Designing a nanobody against ferredoxin-thioredoxin reductase

How does one small protein grip a surface where oily side chains sit beside charged ones? The catalytic chain of ferredoxin-thioredoxin reductase poses this problem: its site mixes valines on a helix with loops bearing cysteine, methionine, aromatic and basic residues. A binder must cover the nonpolar parts without stranding the polar ones. All structures and binding outcomes here come from a predictive model, not from experiment.

Target: MTSENQNKKLEAMKNFAEQYAKRTDTYFCSEPSVTAVVIQGLAQHKEELGAPLCPCRYYEDKEAEVKNTFWNCPCVPMRERKECHCMLFITPDNEFAGEKQEISWEDLQGVK

Starting nanobody: EVQLVESGGGLVQAGGSLRLSCVASGISSSRYANAWYRQPPGNERDWVATILDGFTYYADSVKGRFTVSRDNAKNTLYLQMNSLEPEDTATYYCWDLRERIWGQGTLVTVSS

Computed backbone of the complex, before any changes:
Amino acid sequence: MTSENQNKKLEAMKNFAEQYAKRTDTYFCSEPSVTAVVIQGLAQHKEELGAPLCPCRYYEDKEAEVKNTFWNCPCVPMRERKECHCMLFITPDNEFAGEKQEISWEDLQGVK
Amino acid sequence: EVQLVESGGGLVQAGGSLRLSCVASGISSSRYANAWYRQPPGNERDWVATILDGFTYYADSVKGRFTVSRDNAKNTLYLQMNSLEPEDTATYYCWDLRERIWGQGTLVTVSS
């Protein structure tokens, strides 16, 4: 598997996260490494599983969870309550919320 | 209530190795999204490494020298530090992404 395929998934997940944060009035973490590793994890799950299963949880059977869809990002808790267990999408009243809804390629690729 | 306790810090000569441990106590379902940060004396806390659903990510300054891993049966996060340099001197902190908590830290001093 080439790094080019992973970069396409990474770009897709970056774009999704930025658009979704803006749509939902949520913000990325004040610590950019959190945002970066979560987007990387979503891209890796999208590559390995075909869906952006939340990377911050244990699953007995990831393929069953992908089929279930509940934890596919944006997961049900996030869509319904703005509750992101990865701290990718943070409501502005939360102490961990940063001021940005975008992440630079430099920050994103600095955690590879 | 979840608590994180780091251990394994100490004084080591440059070129040496240490293994840090971070034990989670209490009930936690987020044992798969953990990170190490470090705070050098007189400086801000820097990201070191993250393990996210078995995927590992490293800061450029430690890549190839440090390895993060997790033993889920023991609720323990590890940081294997090899080829230590004086610039690695810092208090090392364990972070749990879902519980949003820090450990108390363990001091690593690398002498030249």

Residues are numbered sequentially along each chain, not by an antibody scheme. Substitutions are always in the binder, whose variable loops are CDR1, CDR2 and CDR3. Each design is made from, and compared with, the baseline: the best sequence so far.

1. What follows from Y32→K/L52→V? In CDR1, Y32 rests against target Y58, while L52 in CDR2 covers target P55 and C56. Prediction: The design is far less likely to bind, by the model, and the baseline stays. No reliable placement emerges. Lysine may be unwelcome near target R57, or valine too short to cover the proline.

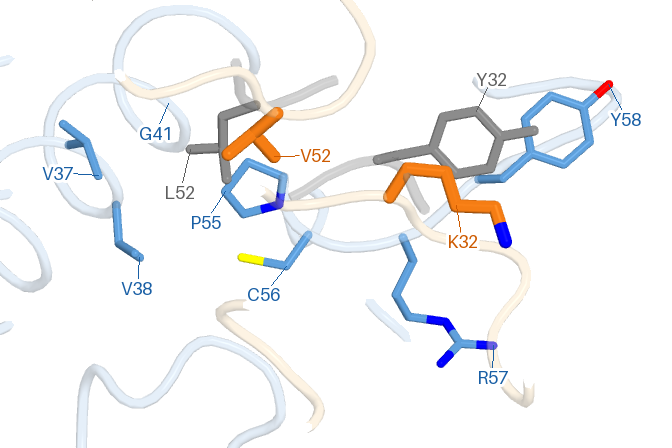
Y32→K/L52→V laid onto the baseline pose near target P55, C56, R57 and Y58, with old side chains gray, new ones orange and target residues blue. Dashes in these pictures mark polar contacts in a single prediction; some don't hold up in repeat predictions, and the text doesn't count them.

2. What about S29→D/N34→L, at CDR1 positions that make no consistent contact with the target? Prediction: The pair outperforms in silico and becomes the baseline. D29 only grazes target Y58, and L34 stays out of contact. An acid may suit the neighborhood of target R57, but the contacts do not explain the gain.

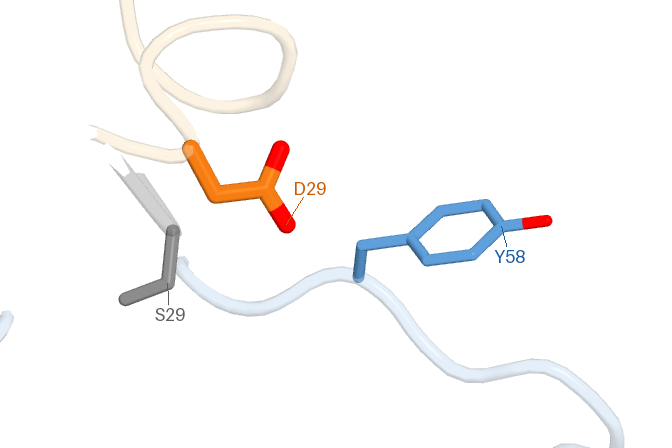
S29→D beside target Y58.

3. How does CDR3 respond to W95→S/R100→W? Both old residues lean on target M87, and R100 also lies against target F96. Prediction: Binding is predicted to diminish sharply, so neither substitution is kept. The model cannot settle on a complex. Serine probably leaves the methionine uncovered, and a rigid tryptophan may not follow arginine's flexible path.

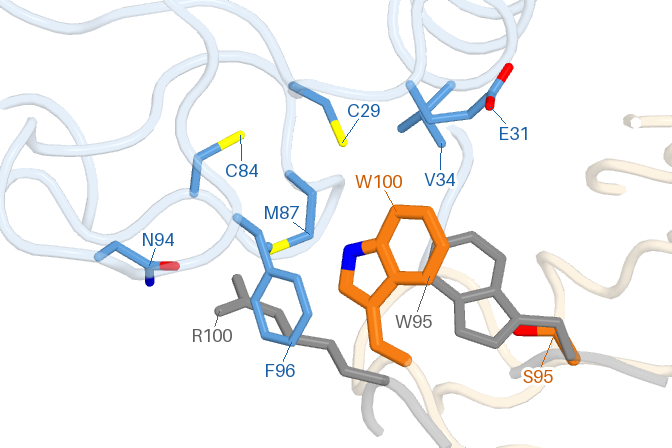
W95→S/R100→W near target M87, N94 and F96.

4. What happens with Y57→L/R100→I? In CDR2, Y57 spans target V37, Q40 and V111 and hydrogen-bonds to the backbone of target G41; R100 lies against target M87 and F96. Prediction: This design underperforms badly in silico and is dropped. Its position on the target is uncertain. Both replacements are nonpolar but shorter and lack a polar tip, so oiliness alone seems insufficient at one or both sites.

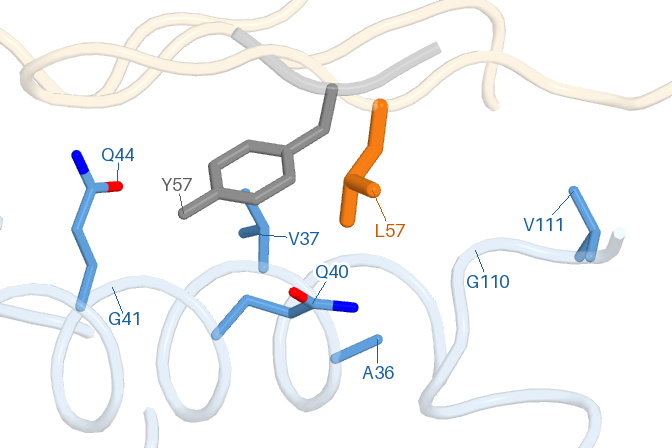
Y57→L among target V37, Q40, G41 and V111.

5. What does D53→R/F55→Y do to CDR2? D53 hydrogen-bonds to target H45 and forms a salt bridge with target K62, while F55 lies along target Q44, H45 and E48. Prediction: The model rates binding much less likely, and the baseline holds. No dependable pose is found. Putting a positive charge where an acid faced lysine is the likelier cause, although the added hydroxyl is not tested alone.

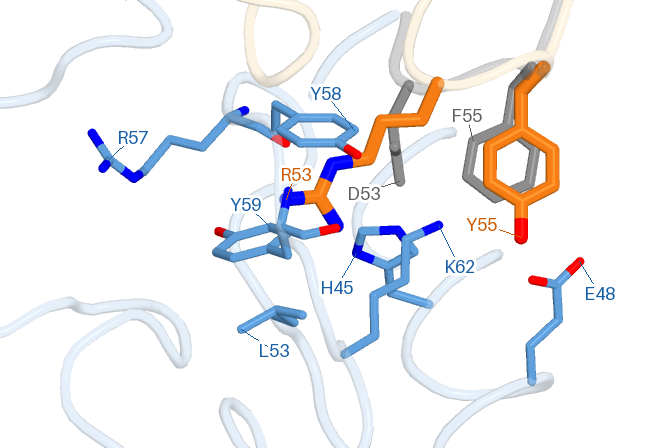
D53→R/F55→Y laid onto the baseline pose near target H45, E48 and K62.

6. Where does S28→T/R98→F lead? S28 in CDR1 has no lasting target contact, and R98 in CDR3 sits near the like charge of target R57. Prediction: The pair is predicted to diminish binding greatly and is discarded. F98 rests on target H85, and T28 remains unengaged. Removing an apparent repulsion sounds helpful, and the contacts do not explain the loss.

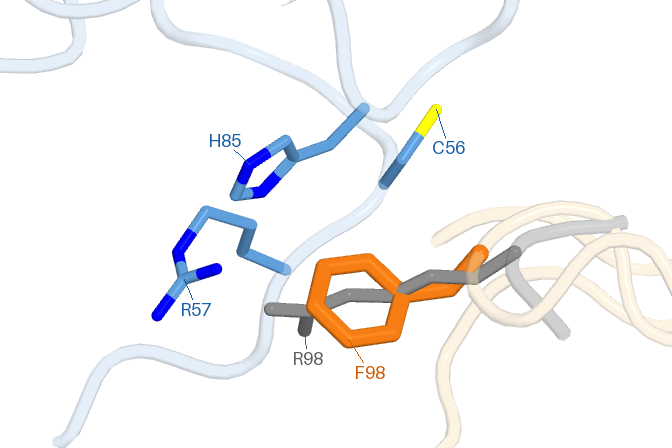
R98→F near target C56, R57 and H85.

7. What comes of Y32→M/W95→F? In this baseline, Y32 touches target C56 and R57, and W95 touches target M87. Prediction: The pair is predicted to boost binding and is carried forward. M32 lies along target R57 and Y58, while F95 meets both M87 and F96 on the target. Flexible methionine may follow the loop more closely, and the smaller ring may fit the nonpolar patch better; either could be responsible.

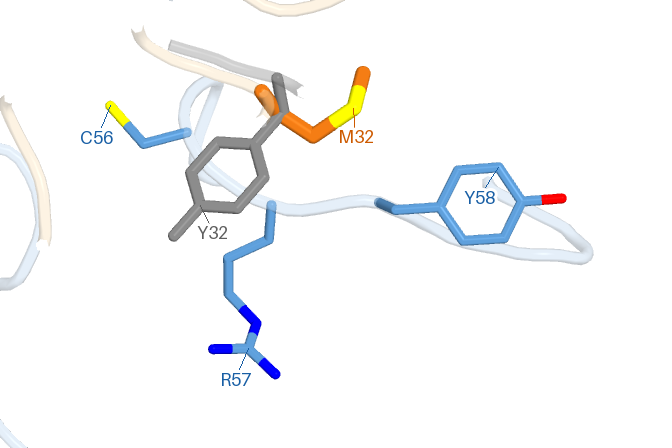
Y32→M against target C56, R57 and Y58.

8. How does the binder take R31→W/G54→P, when neither R31 in CDR1 nor G54 in CDR2 regularly touches the target? Prediction: It underperforms by a wide margin in silico, leaving the baseline unchanged. Neither new residue finds a partner, the binder shifts, and D53 loses its links to target H45 and K62. Proline restricts the backbone where glycine frees it, which could displace the neighboring aspartate.

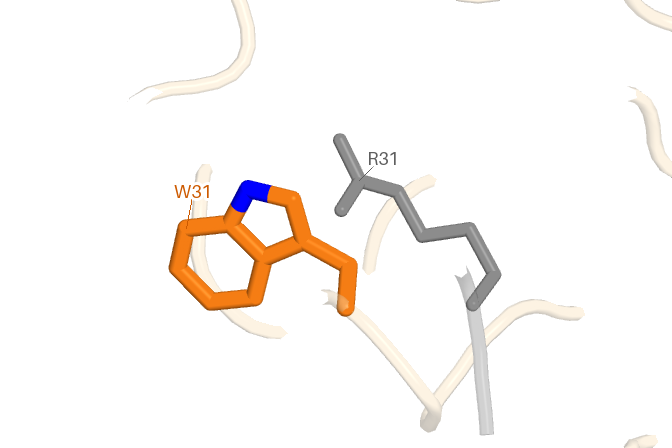
R31→W, with no target residue close enough to be drawn.

9. What is the effect of M32→F/D53→Y? M32 contacts target R57 and Y58; D53 contacts target P55 and makes its polar links to H45 and K62. Prediction: Binding becomes far less likely, by the model, and both are rejected. The complex is left undefined. Since the similar tyrosine was accommodated at position 32, suspicion falls more on replacing the small acid with a bulky neutral ring.

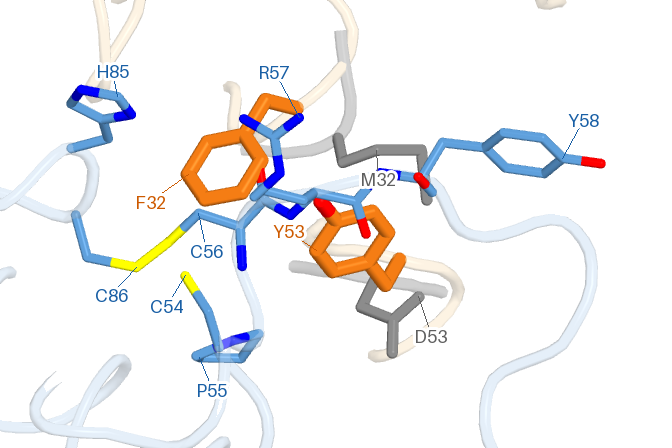
M32→F/D53→Y laid onto the baseline pose near target P55, C56, R57 and Y58.

10. And L52→F/D53→V? L52 sits among target V37, P55 and C56, with D53 next door engaging target H45, P55 and K62. Prediction: A steep drop in binding is predicted, so the baseline remains. The model offers no trustworthy arrangement. Phenylalanine may crowd the space that leucine fills, and valine can supply neither aspartate's hydrogen bond nor its charge.

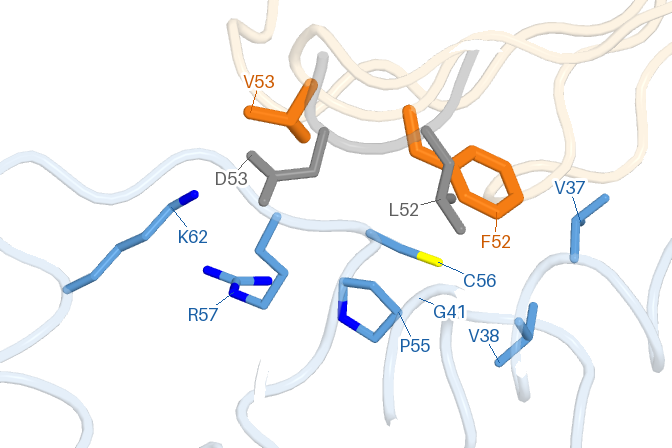
L52→F/D53→V laid onto the baseline pose near target V37, P55, C56 and K62.

11. How does M32→Q/R100→I fare? M32 lies on target R57 and Y58. R100 covers target M87 and F96 and, in this baseline, hydrogen-bonds to the backbone of target C84. Prediction: It greatly underperforms in silico and is set aside. No clear binding mode appears. Isoleucine cannot make that side-chain hydrogen bond, and glutamine may be too polar to stand in for methionine.

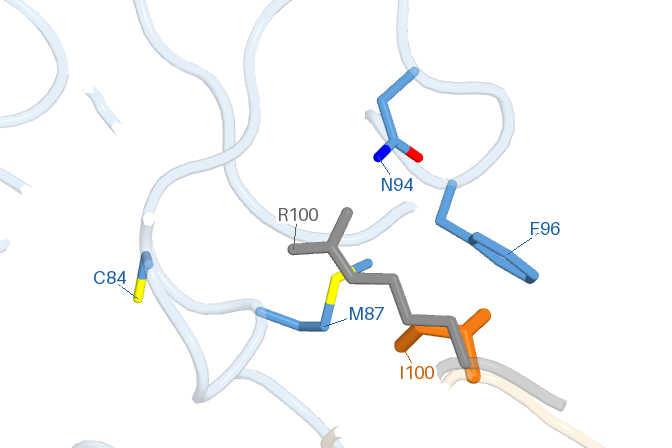
R100→I near target C84, M87 and F96.

12. What does Y58→A/R100→N bring? The binder's own Y58, in CDR2, only brushes target G110, V111 and K112, while R100 engages target C84, M87 and F96. Prediction: This design is much less likely to bind, by the model, and is not retained. Its placement is unresolved. Asparagine is polar but probably lacks arginine's reach, though losing the tyrosine may also matter.

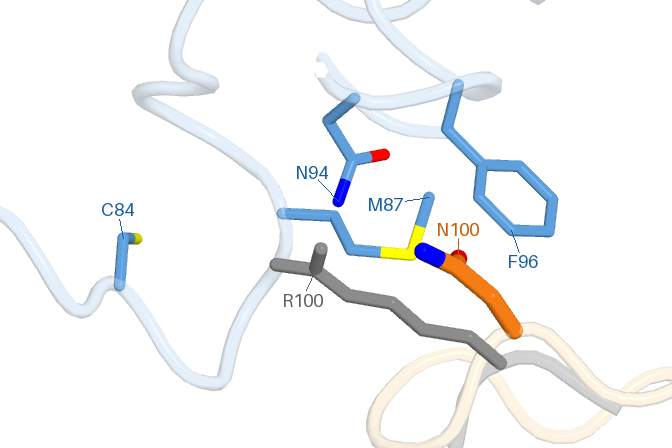
R100→N laid onto the baseline pose near target C84, M87, N94 and F96.

13. What results from M32→L/R98→E? M32 touches target R57 and Y58, and R98 touches target C56 while lying close to positively charged R57. Prediction: The substitutions are predicted to diminish binding severely, and the baseline stands. The model finds no convincing complex, although glutamate ought to complement arginine. Branched leucine may fit poorly, or R98 may contribute something that simple charge matching misses.

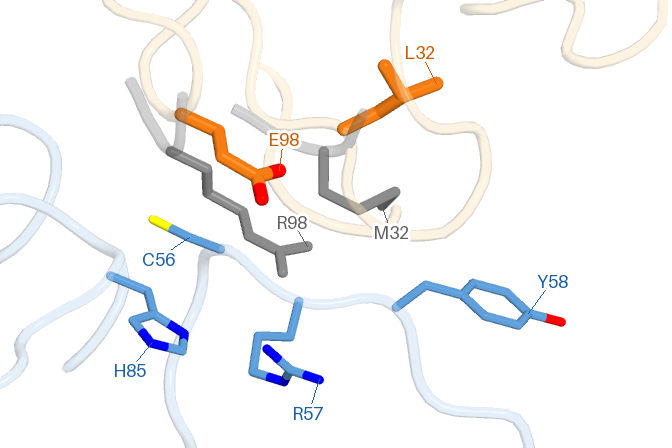
M32→L/R98→E near target C56, R57, Y58 and H85.

14. What should we expect of A33→I/R100→V? A33 in CDR1 sits against target C56, and R100 reaches target C84, M87 and F96. Prediction: The pair falls far behind in silico and is abandoned. No well-defined pose results. Isoleucine may be too large beside the cysteine, and valine, like every replacement tried at position 100, gives up arginine's combination of length and charge.

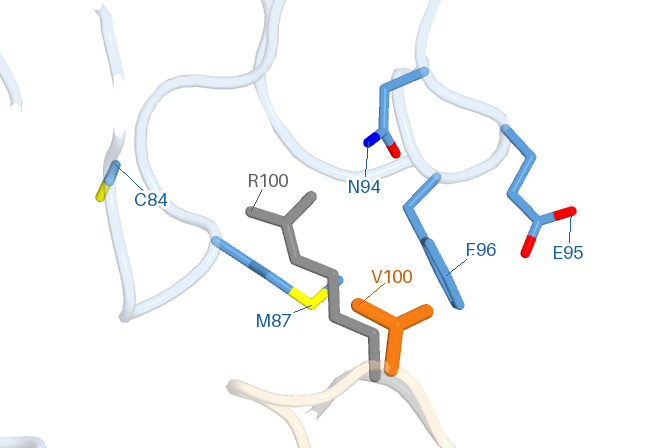
R100→V laid onto the baseline pose near target C84, M87, N94 and F96.

15. What happens with R31→W/L97→F? R31 has no regular target partner, and L97 in CDR3 only skims target V34, H85, C86 and M87. Prediction: The design is more likely to bind, by the model, and takes over as baseline. W31 contacts target C56, R57, H85 and C86, and F97 covers target V34 and V37. Binder S30 gains hydrogen bonds to target R57 and the Y58 backbone, and the M32 backbone pairs with target C56. Some CDR2 contacts go, including that of L52 with target C56 and the D53 hydrogen bond to target H45. The rings seem to fill underused space. W31 found no contact in design 8, so its role appears to depend on the accompanying substitution.

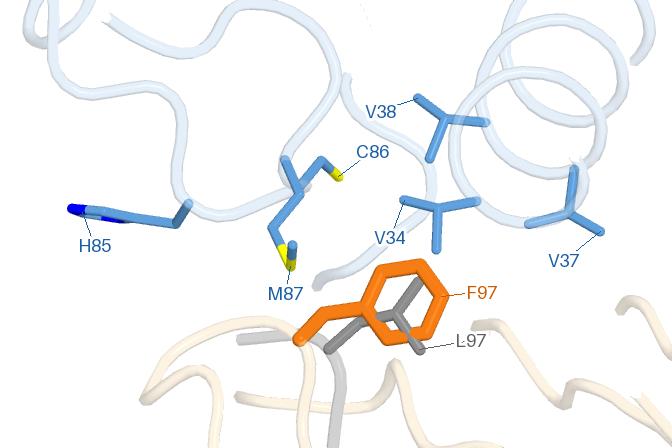
L97→F among target V34, V37, C86 and M87.

16. How does A33→G/G54→P turn out? A33 touches target C56 and shares a backbone hydrogen bond with it, while G54 has no persistent contact. Prediction: It underperforms heavily in silico, and neither substitution is adopted. G33 hardly reaches target C56, and P54 just grazes target K62. Binder Y57 gains a hydrogen bond to target Q44, but W31 loses target C86, and D53 loses target R57 and its backbone bond to P55. As in design 8, proline accompanies a disturbed D53, suggesting that this turn resists stiffening.

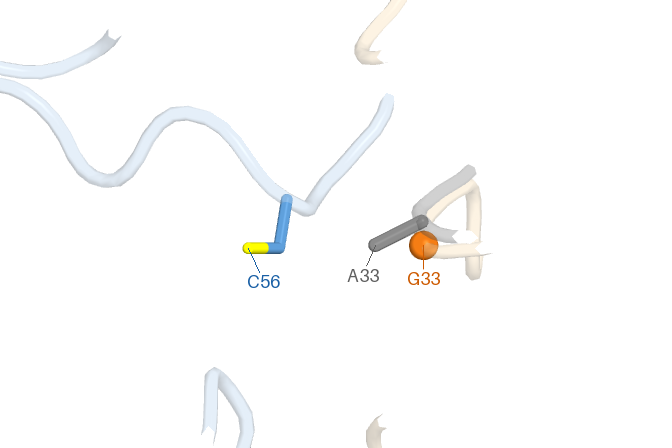
A33→G beside target C56.

17. What of A33→G/F55→G? A33 again starts out against target C56, and F55 rests on target G41, Q44 and H45. Prediction: This combination is predicted to boost binding and becomes the baseline. G33 keeps the backbone bond to target C56, while G55 makes no steady contact. Binder D29 gains a salt bridge with target R57, and S30 trades R57 for closer contact with target Y58. W31 loses target C86, and framework Y37 loses target E31. Removing side chains may let the loops settle differently. Because design 16 shares A33→G and the same baseline, the gap between them comes from the CDR2 substitutions.

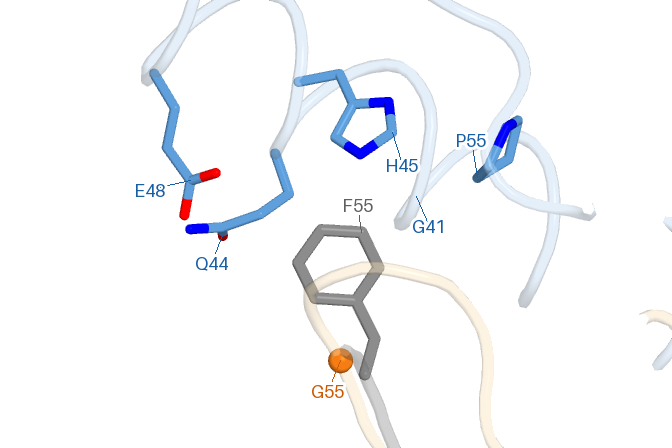
F55→G near target G41, Q44 and H45.

18. What does Y57→L/F97→W do? Y57 contacts target V37, Q40, V111 and K112 and hydrogen-bonds to the G41 backbone; F97 contacts target V34, C86 and M87. Prediction: Binding is far less likely, by the model, so the baseline is kept. L57 retains only target V37 and Q40, and W97 lies against target V34, V37, V38 and C56. Binder W31 loses target R57, D53 loses its packing against target P55, and binder Y58 loses its backbone bond to target V111. Leucine probably cannot bridge what tyrosine does, and tryptophan may displace its neighbors.

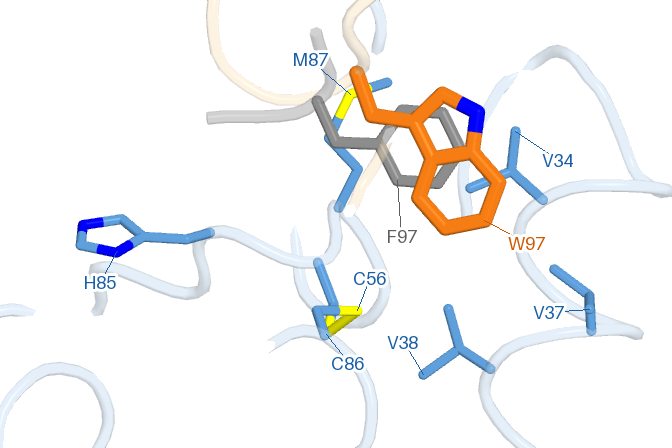
F97→W among target V34, V37, V38 and C56.

The best overall is design 17, which carries S29→D/R31→W/Y32→M/A33→G/N34→L/F55→G/W95→F/L97→F. It far outperforms the starting nanobody in silico, and the model is confident of its interface.

Final nanobody: EVQLVESGGGLVQAGGSLRLSCVASGISDSWMGLAWYRQPPGNERDWVATILDGGTYYADSVKGRFTVSRDNAKNTLYLQMNSLEPEDTATYYCFDFRERIWGQGTLVTVSS

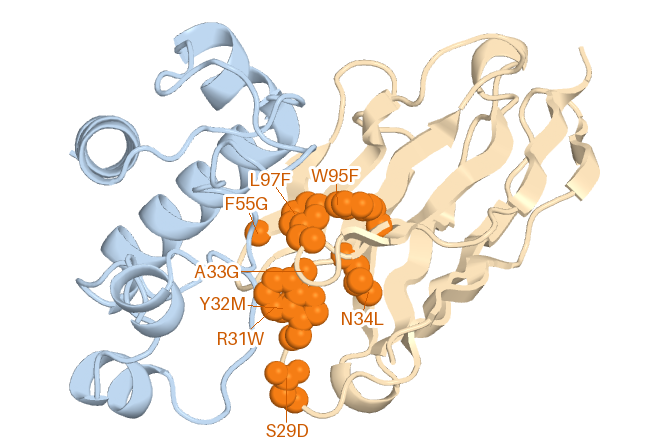
The final complex, with the target pale blue, the binder pale orange and side chains that differ from the start shown as orange spheres.

So what does this target want? Substitutions came in pairs, so preferences at single positions are inferences. Along the target loop from C56 to Y58, the predictions favor a close-lying CDR1: backbone hydrogen bonds from S30, M32 and G33, a broad ring at 31, flexible methionine at 32, little or no side chain at 33, and an acid at 29 facing target R57.

In CDR2, they favor leucine at 52 against target V37, P55 and C56, aspartate at 53 for target H45 and K62, and glycine at 54. Position 55 needs no ring. Tyrosine at 57 spans target V37 to V111 and hydrogen-bonds to G41, with framework W47 covering the same valines.

In CDR3, the predictions favor phenylalanines at 95 and 97 over target V34, M87 and F96. They also favor keeping arginine at 100, which lies across target M87 and F96 and ends in a hydrogen bond to N94, and at 98 beside target H85, despite the nearby like charge.

The model's results argue against proline at 54, resizing L52, shortening Y57, enlarging F97, and giving up D53 or either CDR3 arginine. Every design containing one of these changes is predicted to bind much more poorly than its baseline.